Reshaping an antibody Fv against a Rhodobacterales response regulator

The surface covered by this antibody Fv centred on a helix near the start of a response regulator from Rhodobacterales. The helix presented alanines, a tyrosine and an isoleucine among charged side chains, and neighbouring loops completed the site.

Target sequence: MIPAIVVDDVAADRYIARRRLAKSQAFAPVEESPDGASFLERFFTDGGLTATLSGAQSPCLVLMDINMPGMNGFETLEEMQRRIHALPGKGSEVLVMMYTSSDNPLDKSRAADFPIVRHYIVKPLSDASVAQIIEECRSARLH

Starting Fv sequence: VH: DVQLQQSGAELVRPGASVKLSCKASGYTFTDGHIHWVKQTPVHGLEWIGAIFPDDDDTAYSQKFKGKATKTADKSSSTAYMELRSLTSEDSAVYYCTITQTGSPNFDYWGQGTLVTVSS VL: DIVMTQSPKSMSMSVGERVTLSCKASENISNFLSWYQQKPEQSPKLLIYGASNRATGVPDRFTGSGSATDFTLTLSSVQAEDLADYYCGQNKSLSLTFGAGTKLELK

Predicted complex (target, then binder):
Amino acid sequence: MIPAIVVDDVAADRYIARRRLAKSQAFAPVEESPDGASFLERFFTDGGLTATLSGAQSPCLVLMDINMPGMNGFETLEEMQRRIHALPGKGSEVLVMMYTSSDNPLDKSRAADFPIVRHYIVKPLSDASVAQIIEECRSARLH
Amino acid sequence: DVQLQQSGAELVRPGASVKLSCKASGYTFTDGHIHWVKQTPVHGLEWIGAIFPDDDDTAYSQKFKGKATKTADKSSSTAYMELRSLTSEDSAVYYCTITQTGSPNFDYWGQGTLVTVSS
Amino acid sequence: DIVMTQSPKSMSMSVGERVTLSCKASENISNFLSWYQQKPEQSPKLLIYGASNRATGVPDRFTGSGSATDFTLTLSSVQAEDLADYYCGQNKSLSLTFGAGTKLELK
């Protein structure tokens, strides 16, 4: 079972993403965070991914929204990357996919500059996107 | 430009069912989520649930599970809510409102439908 | 469900007075709070979202503040057209929940 979390400030969007991931039966119970700061406090600390999501056979899927109040998705990614650089090997514990309403080429280009970001998904989450997410998570290996 | 037009007032008997409609225009119907809200003088505004027209998935407030059923017709851009086994507690004004994907805000509301349950 | 508690239940004010309405959440909802205005015989209208952001077209006399569990809507100078019911609502978690409302009456 793949560990997963949805980081998004819109409760309905988190609900739908969680339900669509759960329909595949490939994911552990999906965690939710309403913003980047809460995510970094509860799930991805200075030591990297917390024990709640660690220890799995695959990396933790992180669906990351861009437009969130306070700490937005890109700022959250910047801080994640900073913490990963301080702890070599921890970057392989997460697989980030942008999950956003933005179809802006500049946002897509900026997301591609983050090594931990594997894919950019424009909402809503389709069955095809879920199948691709599962394949990418399963092809990634933890050592 | 976004408009939500709701069906007219209903006078119904206890035990009956009623089906309310909310016709949407001014946006791409499958890009929005339609929410239903009940209003009474005693309880104020109560969220009933939402329908997500792109795949017809739904969310319900626990209080309204079994009471309300929501559907959507993409071809007519219309959301429906059926209320079953009506009692006097179901007498209320029922609103539809939307959120667009990526926004938590109820910027647009229908005009409301008055449902009166009378013996 | 997250319980939203509004106070006062009602108040009567004169034009030009400063009004403060309270909304409290039963758990930490960060800034995921909205305020709605409902005038007689009308649908609710979004006033404030994200605790402190005015919706489009809302006069600057309306100010939202607070975070976590305690929130305030302030009207700096009440106008005649502000006669309405005011509701807070949280949008952190489904089920979405609202306060019972505050009725603002003008003398």
């Amino acid at each position: 079972m793949i560990p997963a979390i949805v980081v998004d400030d819109v409760a309905a969007d988190r609900y739908i993403a969680r339900r669509r991931l759960a329909k595949s039966q490939a994911f552990a119970p999906v965690e939710e965070s309403p913003d980047g700061a809460s995510f970094l406090e509860r799930f991805f600390t200075d030591g990297g991914l917390t024990a709640t999501l660690s220890g799995a056979q695959s990396p933790c899927l992180v669906l990351m929204d861009i437009n969130m109040p306070g700490m937005n998705g890109f700022e959250t990614l910047e801080e994640m990357q900073r913490r990963i650089h301080a702890l070599p090997g921890k970057g392989s514990e997460v697989l980030v996919m942008m999950y956003t309403s933005s179809d802006n080429p500049l946002d897509k280009s900026r997301a591609a500059d983050f090594p931990i970001v594997r894919h950019y998904i424009v909402k809503p989450l389709s069955d095809a996107s879920v199948a691709q997410i599962i394949e990418e998570c399963r092809s990634a290996r933890l050592h | 430009d976004v408009q939500l037009q709701q069906s007219g007032a209903e006078l119904v008997r206890p035990g009956a069912s009623v089906k309310l409609s909310c016709k949407a225009s001014g946006y791409t119907f499958t890009d929005g989520h339609i929410h239903w809200v009940k209003q009474t003088p005693v309880h104020g505004l109560e969220w009933i649930g939402a329908i997500f027209p792109d795949d017809d998935d739904t969310a319900y407030s626990q209080k309204f599970k079994g009471k309300a059923t929501k559907t959507a017709d993409k071809s007519s851009s219309t959301a429906y809510m059926e209320l079953r086994s009506l009692t006097s507690e179901d007498s209320a004004v029922y609103y539809c409102t939307i959120t667009q994907t990526g926004s938590p805000n109820f910027d647009y509301w229908g005009q409301g439908t008055l449902v009166t349950v009378s013996s | 469900d997250i319980v939203m508690t509004q106070s006062p239940k009602s108040m009567s004010m004169s034009v030009g007075e400063r009004v403060t309405l309270s909304c409290k959440a039963s758990e930490n909802i960060s800034n995921f709070l909205s305020w709605y205005q409902q005038k007689p015989e009308q649908s609710p209208k979004l006033l404030i979202y994200g605790a402190s952001n005015r919706a489009t077209g809302v006069p600057d006399r309306f100010t939202g503040s607070g975070s976590a569990t305690d929130f305030t809507l302030t009207l700096s100078s009440v106008q005649a057209e502000d006669l309405a019911d005011y509701y807070c609502g949280q949008n952190k978690s489904l089920s979405l929940t609202f306060g019972a409302g505050t009725k603002l009456e003008l003398k």

All structures and outcomes described here were computed, and none was measured in an experiment. Binder residues carry the prefix H: or L: for the heavy or light chain, and target residues have no prefix. Numbering is sequential along each chain rather than by an antibody scheme. Each round modified the best design so far, called the reference, and was judged against it.

The first round made the replacement H:H33V in CDR-H1, and predicted binding moved sharply downward. The histidine had only grazed target A12 and D13, yet with valine the Fv could not be placed reliably on the target. Such light contacts did not explain so large a loss, and the starting design remained the reference.

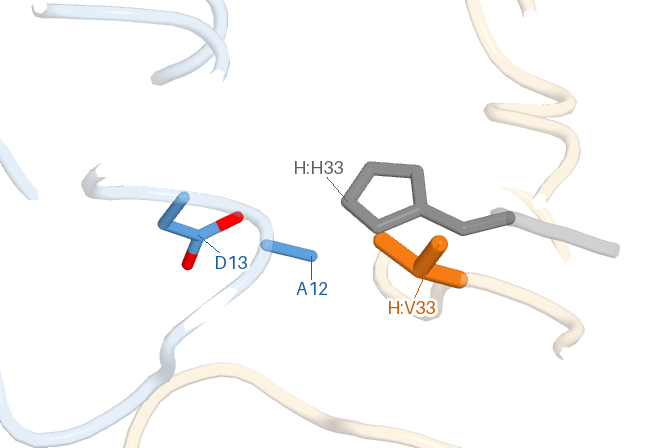
H:H33V beside target A12 and D13, with the old side chain gray, the new one orange and target residues blue. Here and below, any dashes link polar atoms that lie close in one sampled model; the text counts only contacts that most of the models share.

The second round altered CDR-L1 by L:F32E, and the modelled grip on the target loosened. The phenylalanine had rested against target D9 and P34. Glutamate removed that ring and brought a negative charge close to D9, so repulsion and lost packing probably both contributed. The replacement was dropped.

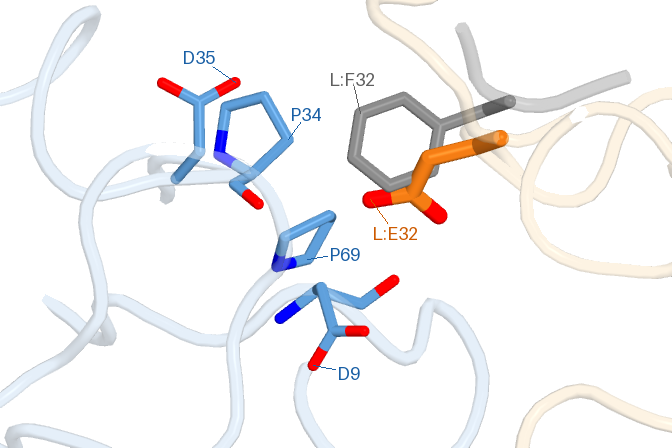
L:F32E with target D9, P34, D35 and P69.

Swapped into the reference, H:D55M/H:G102L impaired predicted binding. In CDR-H2, H:D55 had formed a salt bridge with target R20, whereas methionine lay against I16 and P124 and hydrogen bonded to R20 through its backbone. In CDR-H3, the backbone hydrogen bond from H:G102 to target D13 vanished, and leucine found no lasting contact.

The surroundings shifted too. H:D54 lost its salt bridge with R20 and approached the like-charged D13, while H:F52 and H:T58 lost their contacts with Y15. Neither replacement could be blamed alone, and both were discarded.

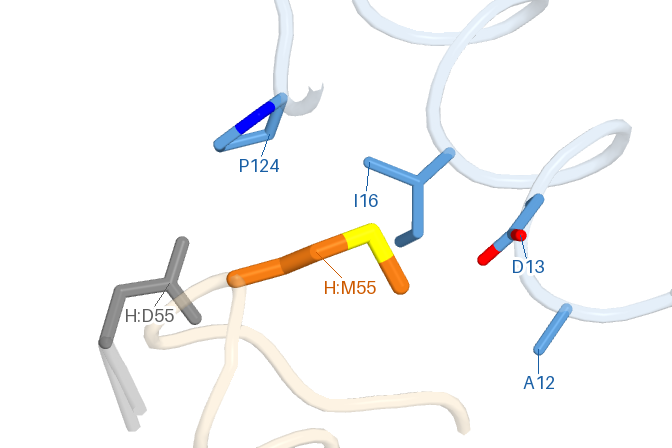
H:D55M with target A12, D13, I16 and P124, the old binder laid onto the new pose.

Set against the reference, the H:D55Q variant was predicted to bind more tightly. Glutamine exchanged the salt bridge with target R20 for a hydrogen bond, packed against I16 and R20, and hydrogen bonded to the backbone of L125. Its neighbour H:D54 gave up its own bridge with R20 and settled against P124. A longer, neutral amide can both donate and accept hydrogen bonds, which apparently suited this spot between helix and loop. This variant became the reference.

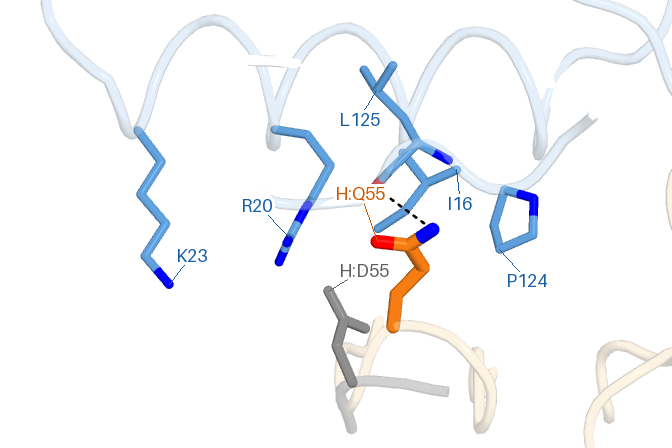
H:D55Q among target I16, R20, K23, P124 and L125.

With H:T101I in CDR-H3, binding was expected to increase over the reference. Threonine had packed against target K123 alone, while isoleucine reached P124 as well. The larger nonpolar side chain plausibly made better use of the proline ring and the hydrocarbon stem of the lysine. Although H:Q55 stopped packing against R20, and H:D57 against I16, the replacement was carried forward.

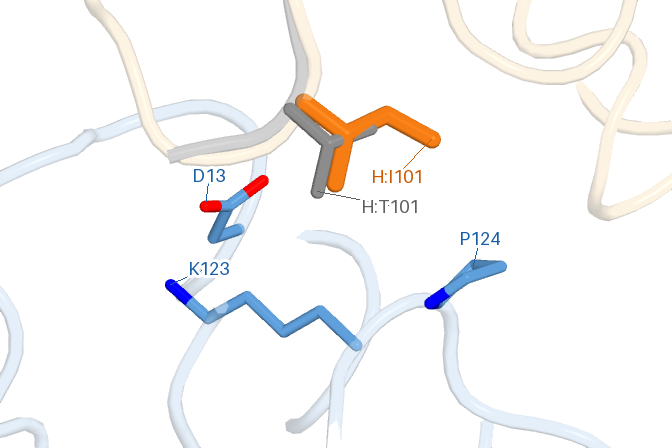
H:T101I with target D13, K123 and P124.

For the light-chain pair L:F32L/L:S93D, the direction of predicted binding was upward. Leucine only brushed target D9, P34 and P69, where phenylalanine had leaned on the first two. In CDR-L3, L:D93 stayed at the fringe of A11 and R14, as the serine had. A new hydrogen bond appeared between L:S30 and target D35, suggesting that the benefit came indirectly, through the seating of CDR-L1. The two replacements were not tested separately, and both entered the reference.

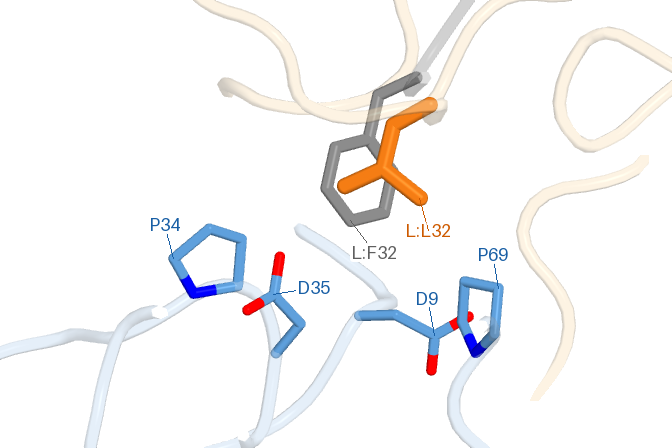
L:F32L near target D9, P34, D35 and P69.

CDR-L1 was then altered by L:N31F/L:L32R, which loosened the predicted grip. Arginine made attractive new contacts, forming a salt bridge with target D35, lying against P34 and hydrogen bonding to that proline's backbone. However, phenylalanine did not keep the contact that L:N31 had made with P69, and the bond from L:S30 to D35 disappeared. Those losses may have outweighed the new salt bridge, and the pair was set aside.

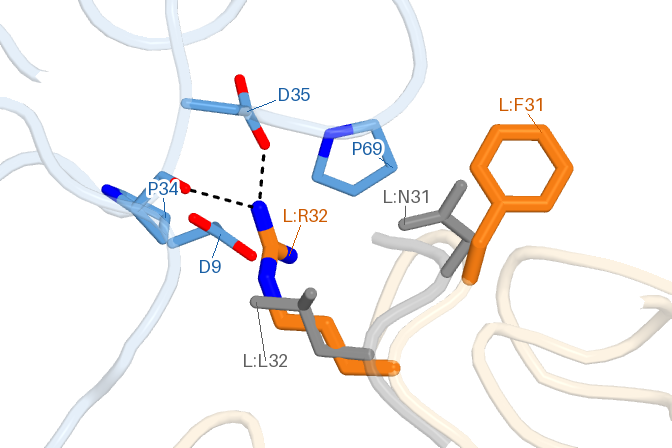
L:N31F/L:L32R with target D9, P34, D35 and P69.

Introduced into CDR-H2 of the reference, H:T58Y left computed binding about the same. Both threonine and tyrosine hydrogen bonded to target Y15 through their backbone, which probably explains why the side chain mattered so little. The reference kept its threonine.

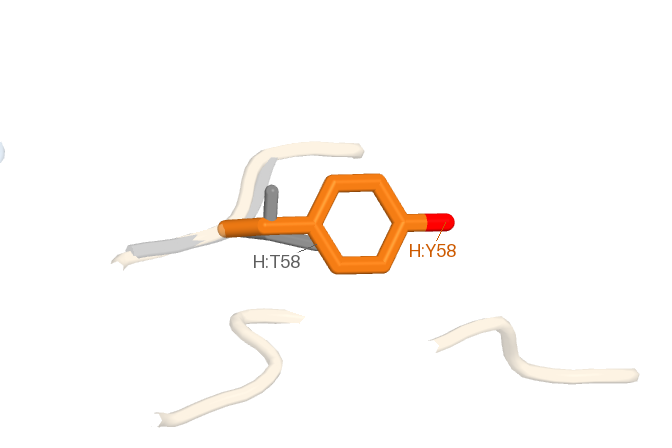
H:T58Y, with no target residue close enough to be drawn.

Compared with the reference, the H:D57Y variant was predicted to bind more weakly. This CDR-H2 aspartate had formed a salt bridge with target R19. Tyrosine instead lay against R19 and R20, and the backbone of H:T58 gained a hydrogen bond to R19. These contacts seemingly could not make up for the lost charge pairing, so aspartate stayed.

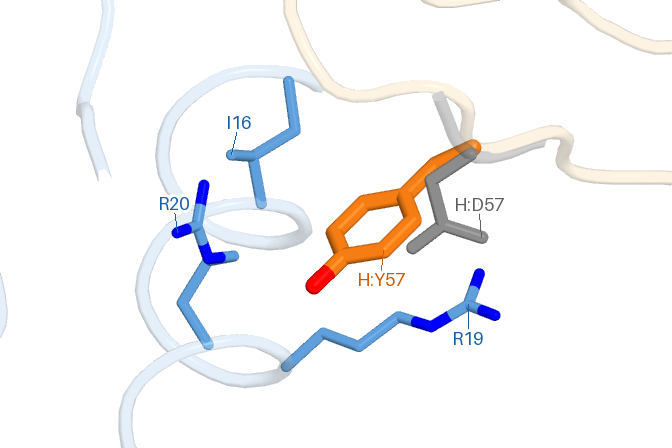
H:D57Y beside target I16, R19 and R20.

Once H:Q55D restored the starting residue at that position, binding was expected to decrease. H:D55 and H:D54 both regained salt bridges with target R20, but the glutamine's contacts with I16 and the L125 backbone were gone. H:D54 also left P124, and H:F52 left A12. The reversal supported the earlier preference for glutamine in a changed background, and H:Q55 was retained.

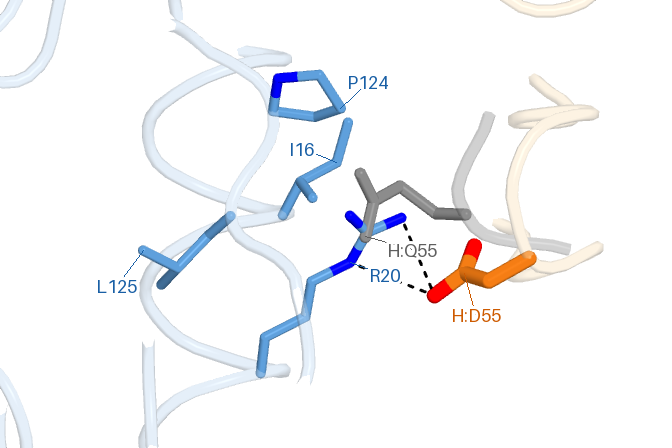
H:Q55D with target I16, R20, P124 and L125.

The round that tested H:H33W sent predicted binding downward. Histidine had skimmed target A12, D13 and I16, whereas tryptophan pressed against A12, Y15 and I16. Meanwhile H:F52 lost A12 and Y15 and met P124, which H:D54 no longer touched. The bulky indole appeared to take over surface already served by its neighbour. Histidine was kept, its intermediate size or polarity perhaps fitting better than either valine or tryptophan.

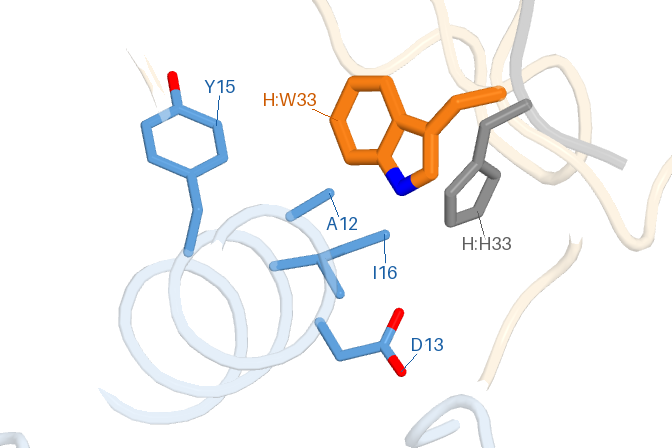
H:H33W against target A12, D13, Y15 and I16.

The binder was next altered by H:D54T/L:L32E, and its modelled grip loosened greatly. H:D54 had rested on target P124, and L:L32 had lightly touched D9, P34 and P69. The variant gave no trustworthy binding arrangement, so its contacts could not be read. Repulsion from D9 was plausible, given the earlier glutamate at this light-chain position, but the share due to H:D54T was unknown. Neither replacement was kept.

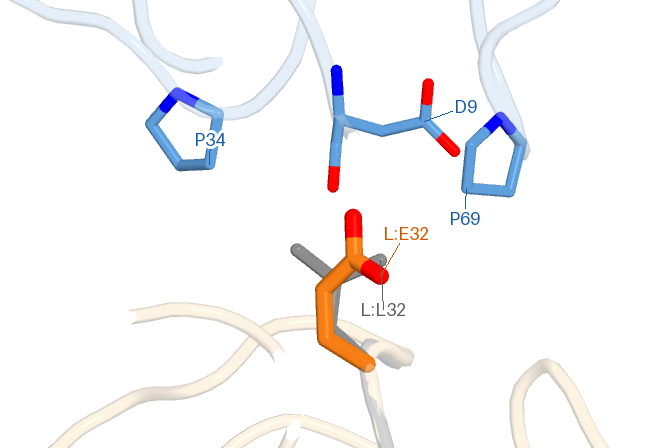
L:L32E with target D9, P34 and P69, the variant laid onto the earlier design's pose.

Swapped into CDR-L3, L:K92E/L:L94F severely impaired predicted binding. L:K92 had packed against target P34 and hydrogen bonded through its backbone to R14, while L:L94 had nestled against A11, A12 and Y15. No dependable complex emerged for the variant. Reversing a charge near the target's acidic loops, crowding the helix with a rigid ring, or both could have been responsible. The reference stood.

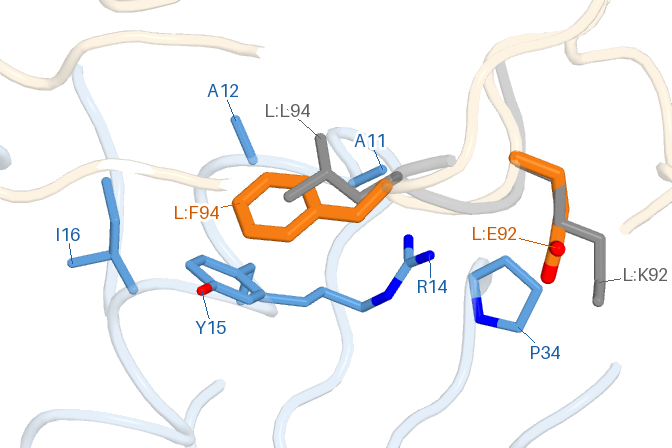
L:K92E/L:L94F with target A11, A12, R14, Y15, I16 and P34, the variant laid onto the earlier design's pose.

With H:D107F in CDR-H3, binding was expected to stay roughly level with the reference. Neither aspartate nor phenylalanine made a persistent contact with the target, consistent with so drastic a chemical change having little effect. It was not carried forward.

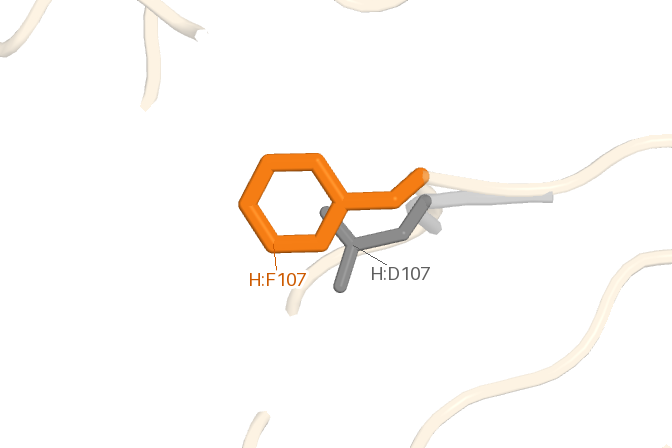
H:D107F, with no target residue near enough to be shown.

The best design overall combined H:D55Q/H:T101I/L:F32L/L:S93D. It was predicted to bind far better than the starting Fv, and its interface was modelled with confidence.

Final Fv sequence: VH: DVQLQQSGAELVRPGASVKLSCKASGYTFTDGHIHWVKQTPVHGLEWIGAIFPDQDDTAYSQKFKGKATKTADKSSSTAYMELRSLTSEDSAVYYCTITQIGSPNFDYWGQGTLVTVSS VL: DIVMTQSPKSMSMSVGERVTLSCKASENISNLLSWYQQKPEQSPKLLIYGASNRATGVPDRFTGSGSATDFTLTLSSVQAEDLADYYCGQNKDLSLTFGAGTKLELK

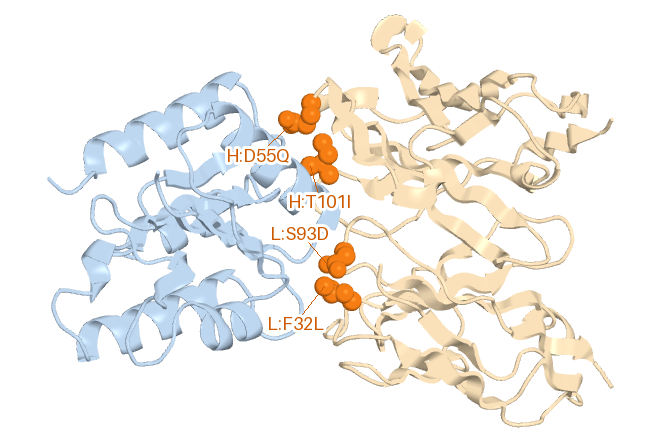
The whole final complex, with the target pale blue, the binder pale orange and the side chains that differ from the start as orange spheres.

Against this target, the predictions favored a binder that covered the helix face at A11, A12, Y15 and I16 with the nonpolar side chains of H:F52, H:A59 and L:L94, keeping H:H33 alongside. Backbone hydrogen bonds from H:T58, H:G102 and L:K92 held Y15, D13 and R14, respectively. The adjacent arginines called for different partners: acidic H:D57 for R19, but the neutral amide of H:Q55 for R20 and the L125 backbone. Hydrophobic H:I101 suited K123 and P124. In the light chain, L:L32 and L:D93 were favored as a pair, with the small polar L:S30 and L:N31 meeting D35 and P69.

The predictions argued against glutamate facing target D9, valine or tryptophan in place of H:H33, and trading the R19 salt bridge for aromatic packing. They also counselled caution at H:D54, H:G102, L:N31, L:K92 and L:L94, although those positions were changed only in pairs. Added salt bridges or bulk were not favored where they cost neighbouring residues their existing contacts.